# Shaping a minibinder against an Actinomycetota protein-tyrosine-phosphatase

A leucine flanked by glycine and proline marks the loop at the heart of this site, with several arginines nearby. The target is a protein-tyrosine-phosphatase from Actinomycetota, possibly one domain of it, and the binder is a helical protein of 66 residues. None of these binders has been made or assayed, so every structure and binding effect is a prediction.

Target sequence: MPRGRTELVATVCFLCTGNAARSVMARAMFADRSEGHRAVGAGTLVLEGLPMSQRTRTALAAHGLADPDHRSRQFGPDHVDVDLVVAMEPSHVAWIRRHHPEVAARTASLPRLVRDLPAPDVGDLAARVASLDLSSVEVGDWEEVVDPASGDQADFDECATTLNSLVDVLVALVGPGEG

Starting binder: SEEEYKMAYKLLKKLRKMSWKEIVKLLTKFYGYTEDEIKELLKELEKEAKIYKKFVKKRKGGKGGN

In silico complex, binder last:
């Protein structure tokens, strides 16, 4: 039922390494565009408490977004109950499988979700995610959103452009939530 | 909030275990900061860490909770 179908409110966790650039921008974009769902961000290896860098703020502002209260957070036990973990590369999926296997079935890279998550008319979000067998799929290099952190402003802007397109698709595939 | 001040205090403790050269290398190359941003970050962390210490001091020196 494409028309009128809504999801229970989900919490979607955007995961990268440092929770400094990719997951920060993707979270902000999802939070802005999703109706009714919650978005949080975390990282696999985090120096906790860092605010958003100027390069990240500038790239995000080019898309009309800001998150001045952002502080970097480590993925940990208080994140394992989220409905979906959206990773930025294969190593993040592997990290979840090793360190938080209880959430591995709800963890995939953003590129894989864009390719494979069935549309909302197929079933509710939990069922559609379960259909992907995410704890055991073979991950590949095609699943990477390139980390801009070692680069300059242009690399951050390019990353934001890529995330902008992928997150638009993800929002549509997740579907609206009942707020 | 007190939780944000606690984060700042913990972060400052970690950074104080590092040399300036190590901090600059980490934050410029792996987190995208400029050196000027790092200097401002440290100033802000010091302010926020002081605020957190005051919260902890008042709580331990008070009569106790309700």
């Amino acid at each position: 039922m494409p028309r009128g179908r809504t999801e229970l409110v989900a919490t979607v966790c955007f995961l990268c390494t440092g929770n400094a650039a990719r997951s920060v921008m993707a979270r902000a974009m999802f939070a802005d565009r999703s109706e009714g769902h919650r978005a949080v961000g975390a990282g696999t290896l985090v120096l906790e408490g860092l605010p958003m860098s100027q390069r990240t703020r500038t790239a995000l502002a080019a898309h009309g977004l800001a998150d001045p209260d952002h502080r970097s957070r480590q993925f940990g036990p208080d994140h394992v109950d989220v409905d979906l973990v959206v990773a930025m590369e294969p190593s993040h999926v592997a990290w979840i499988r090793r360190h938080h296997p209880e959430v591995a079935a709800r963890t995939a890279s953003l590129p894989r979700l864009v390719r494979d998550l069935p549309a909302p008319d197929v079933g509710d979000l939990a069922a559609r995610v379960a259909s992907l067998d995410l704890s055991s799929v073979e991950v590949g290099d095609w699943e990477e959103v390139v980390d801009p952190a070692s680069g300059d402003q242009a690399d951050f802007d390019e990353c934001a452009t890529t995330l902008n397109s992928l997150v638009d698709v993800l929002v549509a595939l997740v579907g609206p939530g009942e707020g | 909030s007190e939780e944000e001040y606690k984060m700042a205090y913990k972060l400052l403790k970690k950074l104080r275990k590092m040399s300036w050269k190590e901090i600059v290398k980490l934050l410029t190359k792996f987190y995208g900061y400029t050196e000027d941003e790092i200097k401002e970050l440290l100033k802000e962390l010091e302010k926020e860490a002081k605020i957190y210490k005051k919260f902890v001091k008042k709580r331990k020196g008070g009569k106790g909770g309700n």

Initially, the binder's Leu11, Lys14, Leu27, Tyr31, Tyr33 and Leu41 meet the target loop around Leu50. Its Met7 lies against the target's Gly49, Arg71 and Arg73, and its Glu37 reaches Gln54 and Arg57. Each design is built from and compared with the reference, the best binder so far. All replacements are in the binder.

## 1. E37A

What happens when Glu37, in the third helix, becomes alanine?

Predicted binding is weaker, so the starting binder remains the reference. Glutamate rests against the target's Gln54, hydrogen-bonds to its backbone and forms a salt bridge with Arg57. Alanine is too short and lacks the charge to do this. A new bridge between the binder's Glu48 and the target's Arg71 apparently cannot compensate.

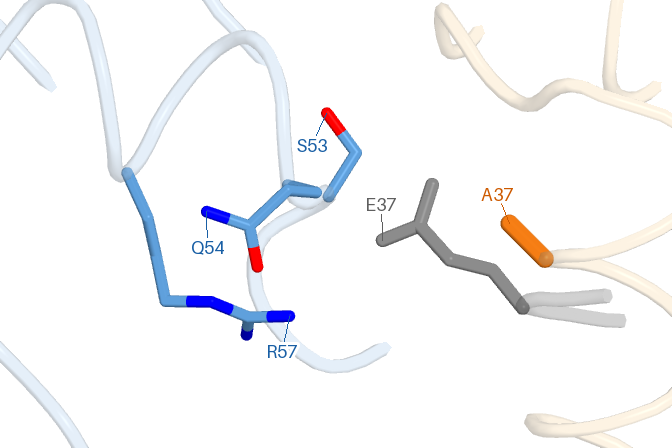
E37A is shown near the target's Ser53, Gln54 and Arg57, with the old side chain gray, the new one orange and target residues blue. Only one of the repeated predictions is pictured each time, with dashes for its possible hydrogen bonds; the text follows the consensus of the predictions, so the two can differ.

## 2. L15I

Does exchanging Leu15 for its isomer in the first helix matter?

The replacement is predicted to be neutral and is not kept. Leucine only grazes the target's Leu47, and isoleucine makes no lasting contact, so there is probably little to lose.

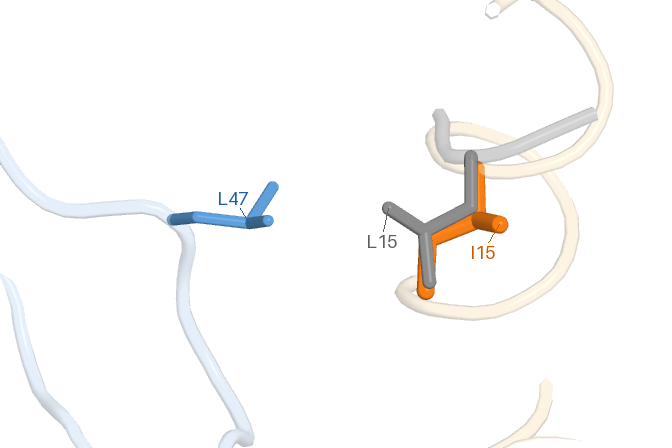
L15I is shown beside the target's Leu47.

## 3. E37V

How does valine fare in place of Glu37?

Predicted affinity falls sharply, and the design is dropped. The binder cannot be placed reliably, so its contacts are unknown. Valine cannot reproduce glutamate's polar bonds to the target's Gln54 and Arg57, and its branching near the backbone may also strain the helix.

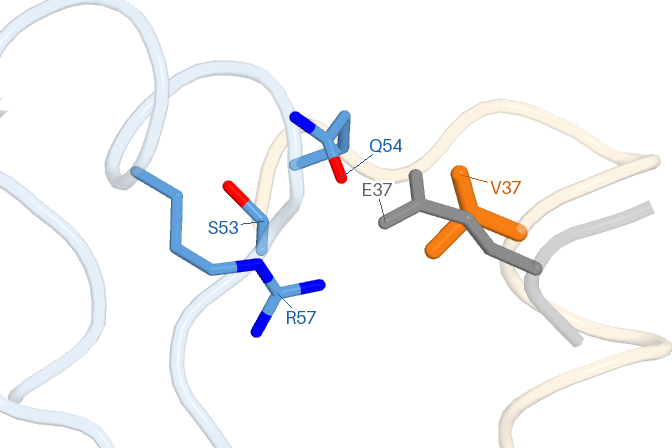
E37V is shown with the target's Ser53, Gln54 and Arg57.

## 4. E4N and L26K

What follows from asparagine at position 4 and lysine at 26, in the first and second helices?

Predicted binding is stronger, and this design becomes the reference. Glu4 lies near the target's similarly charged Asp69, whereas neutral asparagine brushes Arg71. Leu26 skims the target's Leu47, while lysine has no consistent partner in this model. Relief of repulsion is a plausible explanation, but neither replacement is tried alone.

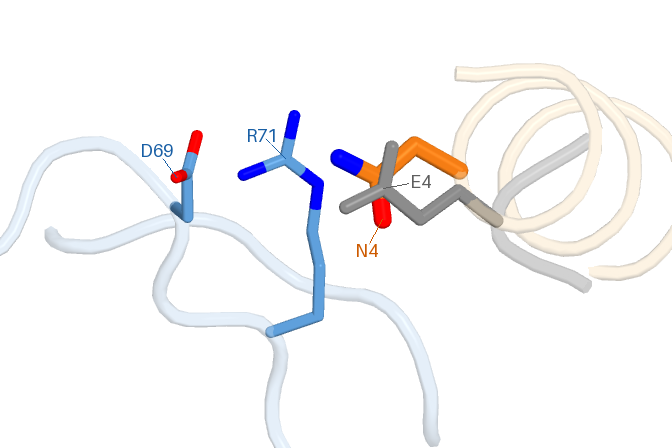
E4N is shown with the target's Asp69 and Arg71.

## 5. T28S

What does removing a methyl group from Thr28 in the second helix do?

Predicted affinity holds steady, and threonine stays. It lightly touches the target's Ala149 and Ser150, while serine retains only a faint touch on Ala149. The binder's Met7 picks up the target's Gly49, to no evident effect.

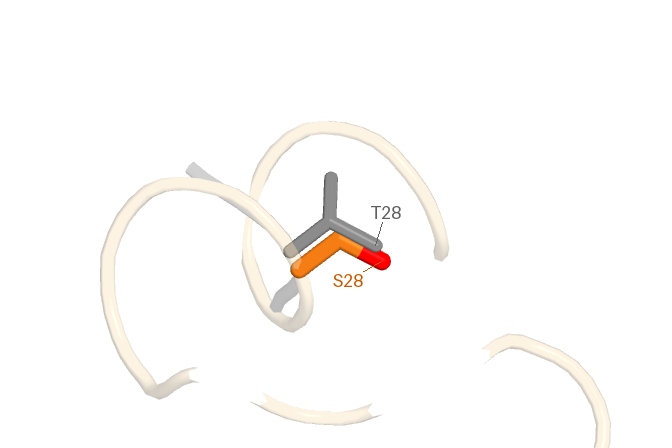
T28S is shown with no target residue close enough to be drawn.

## 6. L11M and E37R

How does the binder respond to methionine at 11, in the first helix, and arginine at 37?

The pair is predicted to diminish binding greatly and is discarded. No dependable pose emerges. In the reference, Leu11 nestles against the target's Leu47, Gly49 and Leu50, and Glu37 meets Ser53 and Gln54. Arginine would bring positive charge near the target's Arg57, although the more flexible methionine may share the blame.

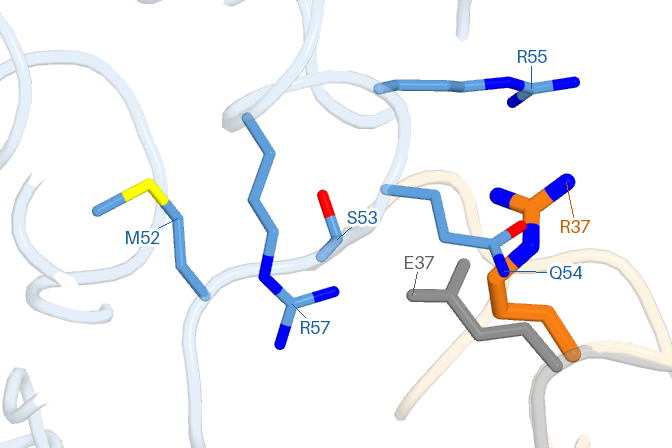
E37R, laid onto the earlier design's pose, is shown with the target's Met52, Ser53, Gln54, Arg55 and Arg57.

## 7. Y31Q

What is the effect of glutamine in place of Tyr31 in the second helix?

The replacement is predicted to be deleterious, so tyrosine stays. Tyrosine spans the target's Gly18, Ala20, Leu47 and Leu50 and hydrogen-bonds to the backbone of Leu45 and Leu47. Glutamine keeps only Leu50, suggesting that a polar tip needs the ring's reach and breadth here.

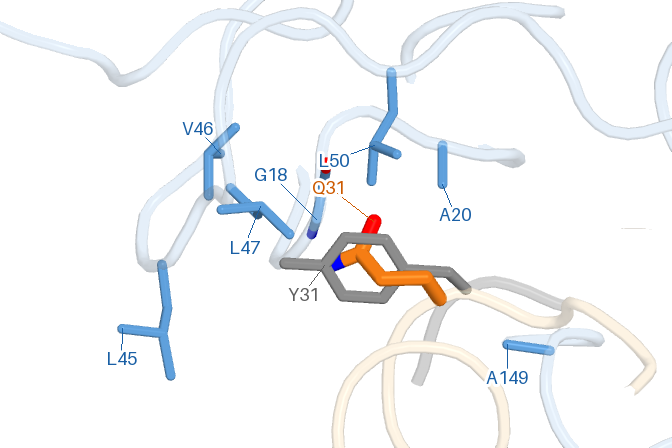
Y31Q is shown with target residues including Gly18, Ala20, Leu45, Leu47 and Leu50.

## 8. G32H

What happens when Gly32, in the loop after the second helix, becomes histidine?

Predicted affinity falls, and glycine is retained. Glycine sits loosely by the target's Ser53, Arg55, Ala149 and Phe156. Histidine presses against Ala20, Ala149 and Phe156 and adds hydrogen bonds involving the backbone with Arg55 and Ala149. Elsewhere, the binder's Met7, Lys26 and Glu48 gain contacts, while Glu37 loses the target's Ser53. So many gains leave the result unexplained, though the turn may need glycine's backbone freedom.

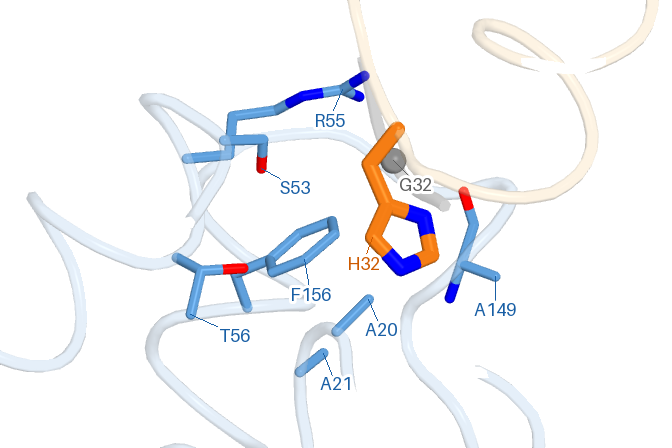
G32H is shown with target residues including Ala20, Ser53, Arg55, Ala149 and Phe156.

## 9. G32F

And if Gly32 becomes phenylalanine?

Predicted binding is again weaker, leaving the reference unchanged. The ring covers the target's Ala20, Ala21, Ala149 and Phe156, and the backbone hydrogen-bonds to Arg55. The binder's Asn4 and Glu48 engage the target's Arg71, but Glu37 again leaves Ser53. Polar and nonpolar rings fare alike, hinting that bulk here disturbs the neighboring fit.

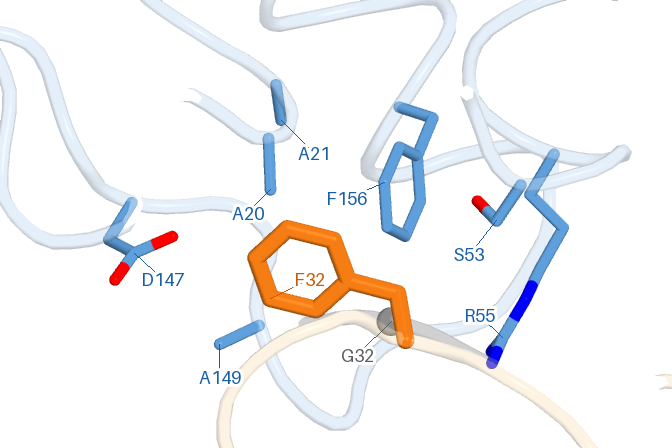
G32F is shown with target residues including Ala20, Ala21, Arg55, Ala149 and Phe156.

## 10. L11R and Y33L

What comes of arginine at 11 together with leucine at loop position 33?

Predicted affinity drops steeply, and neither replacement is kept. The pose is too uncertain to read. Arginine would put a charge on the target's nonpolar Leu47 and Leu50 patch. Leucine removes a tyrosine that lies against the target's Ser53 and hydrogen-bonds to the Pro51 backbone. Either could contribute.

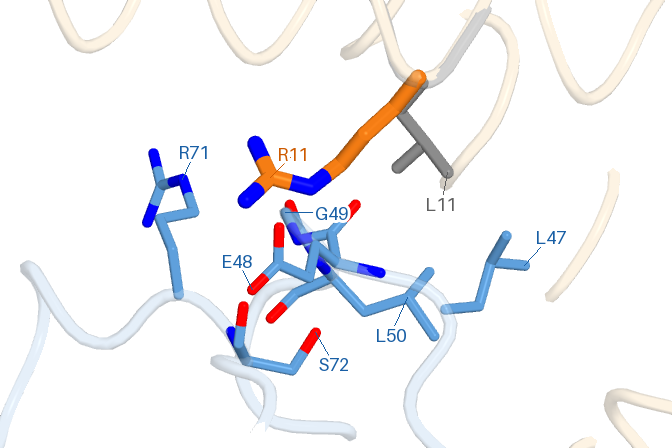
L11R, laid onto the earlier design's pose, is shown with target residues including Leu47, Gly49, Leu50 and Arg71.

## 11. K14R

Does arginine differ from lysine at position 14 in the first helix?

Predicted binding is essentially unchanged, and lysine stays. Both lean on the target's Leu47, probably through the hydrocarbon stems they have in common.

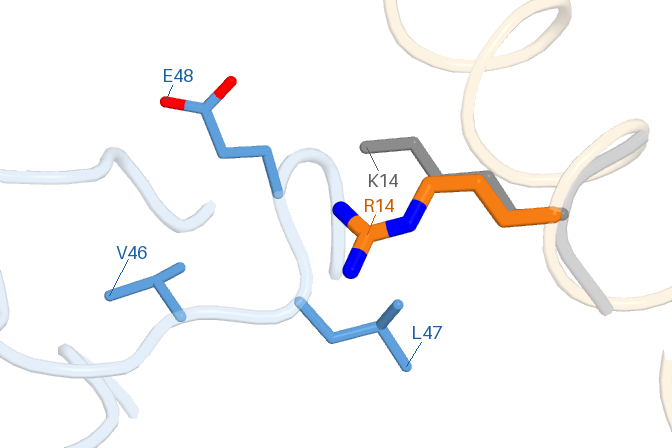
K14R is shown with the target's Val46, Leu47 and Glu48.

## 12. L11Q and K29Q

How does glutamine fare at both 11 and 29?

Together they are predicted to be strongly deleterious and are set aside. No trustworthy pose is found. Lys29, in the second helix, only skims the target's Ala149 and Ser150, so losing Leu11's nonpolar fit against Leu47, Gly49 and Leu50 is the likelier cause, though it is not isolated.

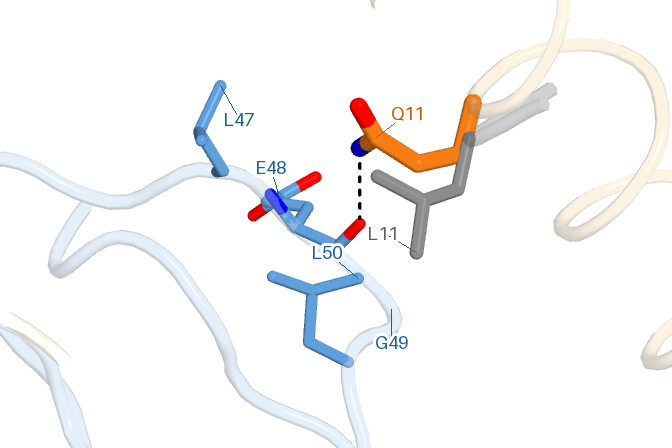
L11Q is shown with the target's Leu47, Glu48, Gly49 and Leu50.

## 13. M7L

What does leucine do in place of Met7 in the first helix?

It is predicted to boost binding, and this design becomes the reference. Both side chains lie against the target's Arg71 and Arg73, whose stems offer nonpolar surface. The binder's Asn4 now settles against Arg71, and its Glu48 forms a salt bridge there. Less flexible leucine may steady this corner.

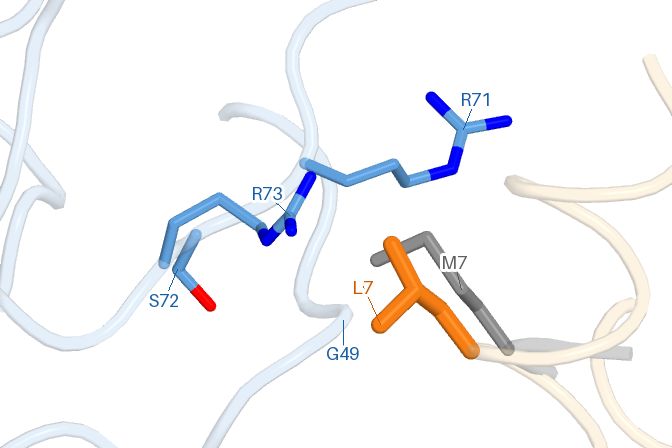
M7L is shown with the target's Gly49, Arg71, Ser72 and Arg73.

## 14. T34E and F55I

What results from glutamate at loop position 34 and isoleucine at 55 in the third helix?

Predicted affinity rises, and both carry forward as the new reference. Threonine scarcely reaches the target's Arg55, whereas the longer, acidic glutamate forms a salt bridge with it. The binder's Glu37 also regains its bridge to the target's Arg57. Neither residue at binder position 55 holds a target contact, so charge pairing is the visible explanation, but an indirect effect of isoleucine remains possible.

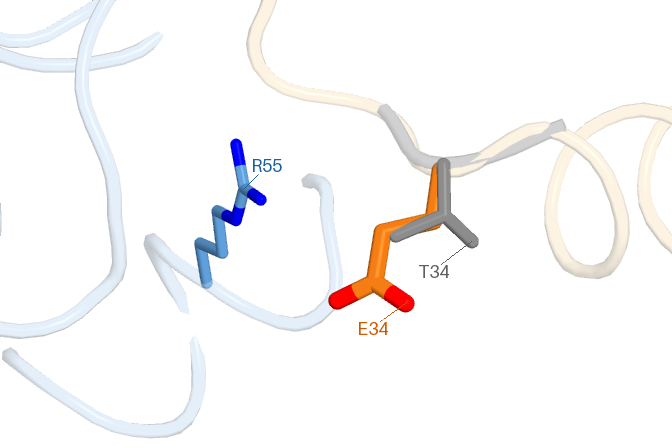
T34E is shown with the target's Arg55.

## 15. G32Y and E37Y

How do tyrosines at both 32 and 37 behave?

Predicted binding is much weaker, so the reference stands. Tyr32 lies against the target's Ala20, Ala21, Ala149 and Phe156. Tyr37 still touches Gln54 but gives up Ser53, the backbone hydrogen bond and the Arg57 bridge. Both positions have suffered from single replacements, so both may contribute.

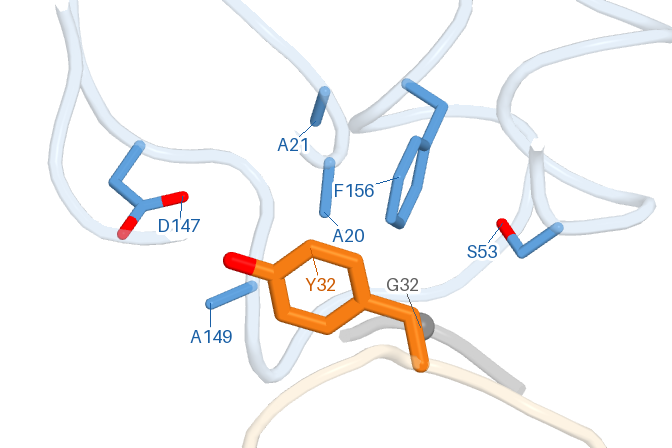
G32Y is shown with target residues including Ala20, Ala21, Ala149 and Phe156.

## 16. K26L and Y33F

What if leucine returns to 26 while Tyr33 loses its hydroxyl?

The combination is predicted to be neutral and is not adopted. Lys26 rests on the target's Leu47 in this reference, and leucine touches it less. Phenylalanine keeps the target's Leu50 and Ser53 but loses the hydrogen bond to the Pro51 backbone, while the binder's Glu34 moves against Arg55. The hydroxyl looks dispensable, unless the changes offset each other.

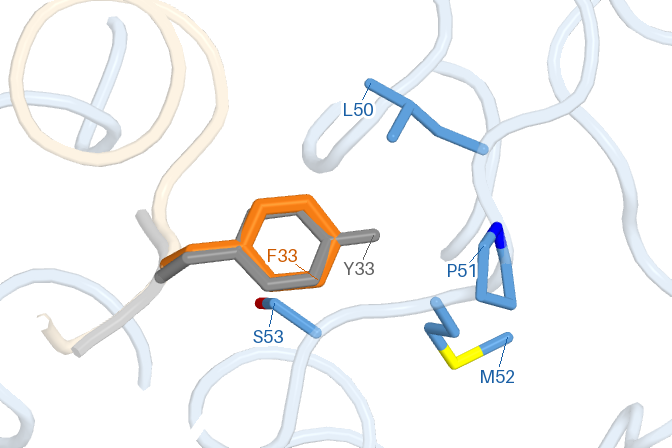
Y33F is shown with the target's Leu50, Pro51, Met52 and Ser53.

## 17. Y31W and E37M

What follows from tryptophan at 31 and methionine at 37?

These are predicted to diminish binding severely, and both are dropped. Tryptophan keeps tyrosine's packing partners, adds the target's Val46 and hydrogen-bonds to the backbone of Gly18 instead of Leu47. The binder's Asn4 gains a hydrogen bond to the target's Asp69 backbone. Methionine, however, loses all of Glu37's contacts. That loss is the clearer suspect, though tryptophan is not tried alone.

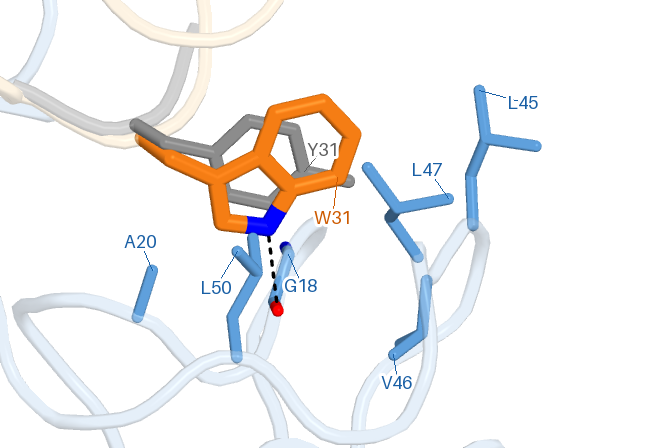
Y31W is shown with the target's Gly18, Ala20, Leu45, Val46, Leu47 and Leu50.

## 18. L7I and E34T

What happens with isoleucine at 7 and threonine restored at 34?

Predicted affinity falls, and the reference is kept. Isoleucine touches the target's Gly49 instead of Arg71 and Arg73, threonine gives up the Arg55 salt bridge, and the binder's Tyr33 slips off the target's Leu50. The cost cannot be divided between the replacements.

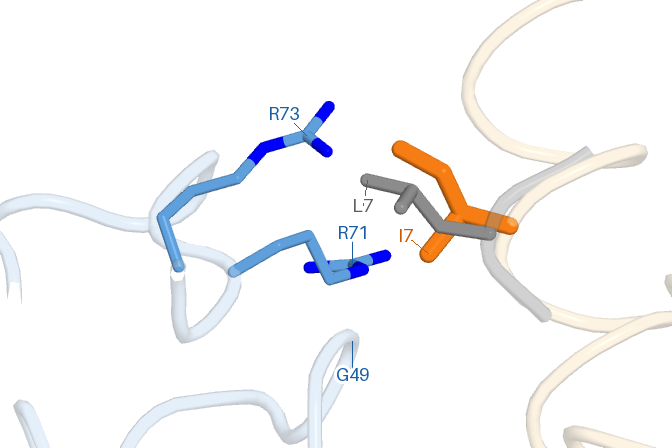
L7I is shown with the target's Gly49, Arg71 and Arg73.

## What the target wants

Design 14 is the best overall. It carries E4N, M7L, L26K, T34E and F55I, has a confidently modelled interface and is predicted to bind far more strongly than the starting binder.

Final binder: SEENYKLAYKLLKKLRKMSWKEIVKKLTKFYGYEEDEIKELLKELEKEAKIYKKIVKKRKGGKGGN

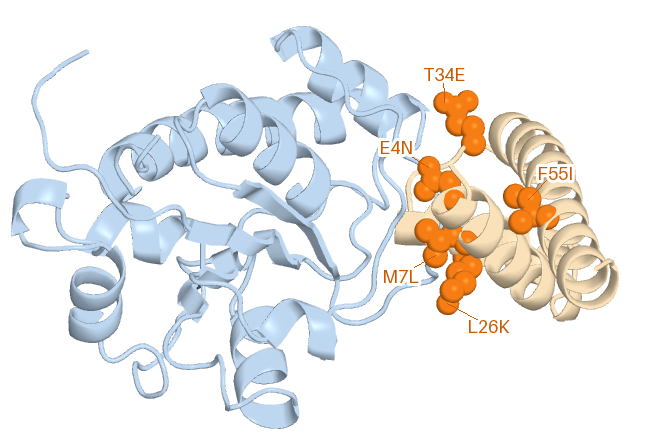
The whole final complex shows the target in pale blue, the binder in pale orange and side chains that differ from the start as orange spheres.

The predictions favor nonpolar cover for the target's Leu47 to Pro51 loop, supplied by the binder's Leu11, Leu27 and Leu41 and probably the stems of Lys14 and Lys26. They favor tyrosine at binder position 31, combining broad packing with backbone hydrogen bonding, and appear to accept either aromatic ring tried at 33.

Around that center, they favor acids facing the target's arginines: above all Glu37 by Gln54 and Arg57, with Glu34 by Arg55 and Glu48 by Arg71. Leucine at binder position 7 suits the target's Arg71 and Arg73, and a neutral residue at 4 probably suits the neighborhood of Asp69.

The predictions argue against replacing the binder's Glu37, trading Tyr31 for glutamine or putting a ring at Gly32, even when it adds contacts. Replacing Leu11 also looks risky, although it is only changed alongside other residues. The conservative replacements at 14, 15 and 28 make little predicted difference.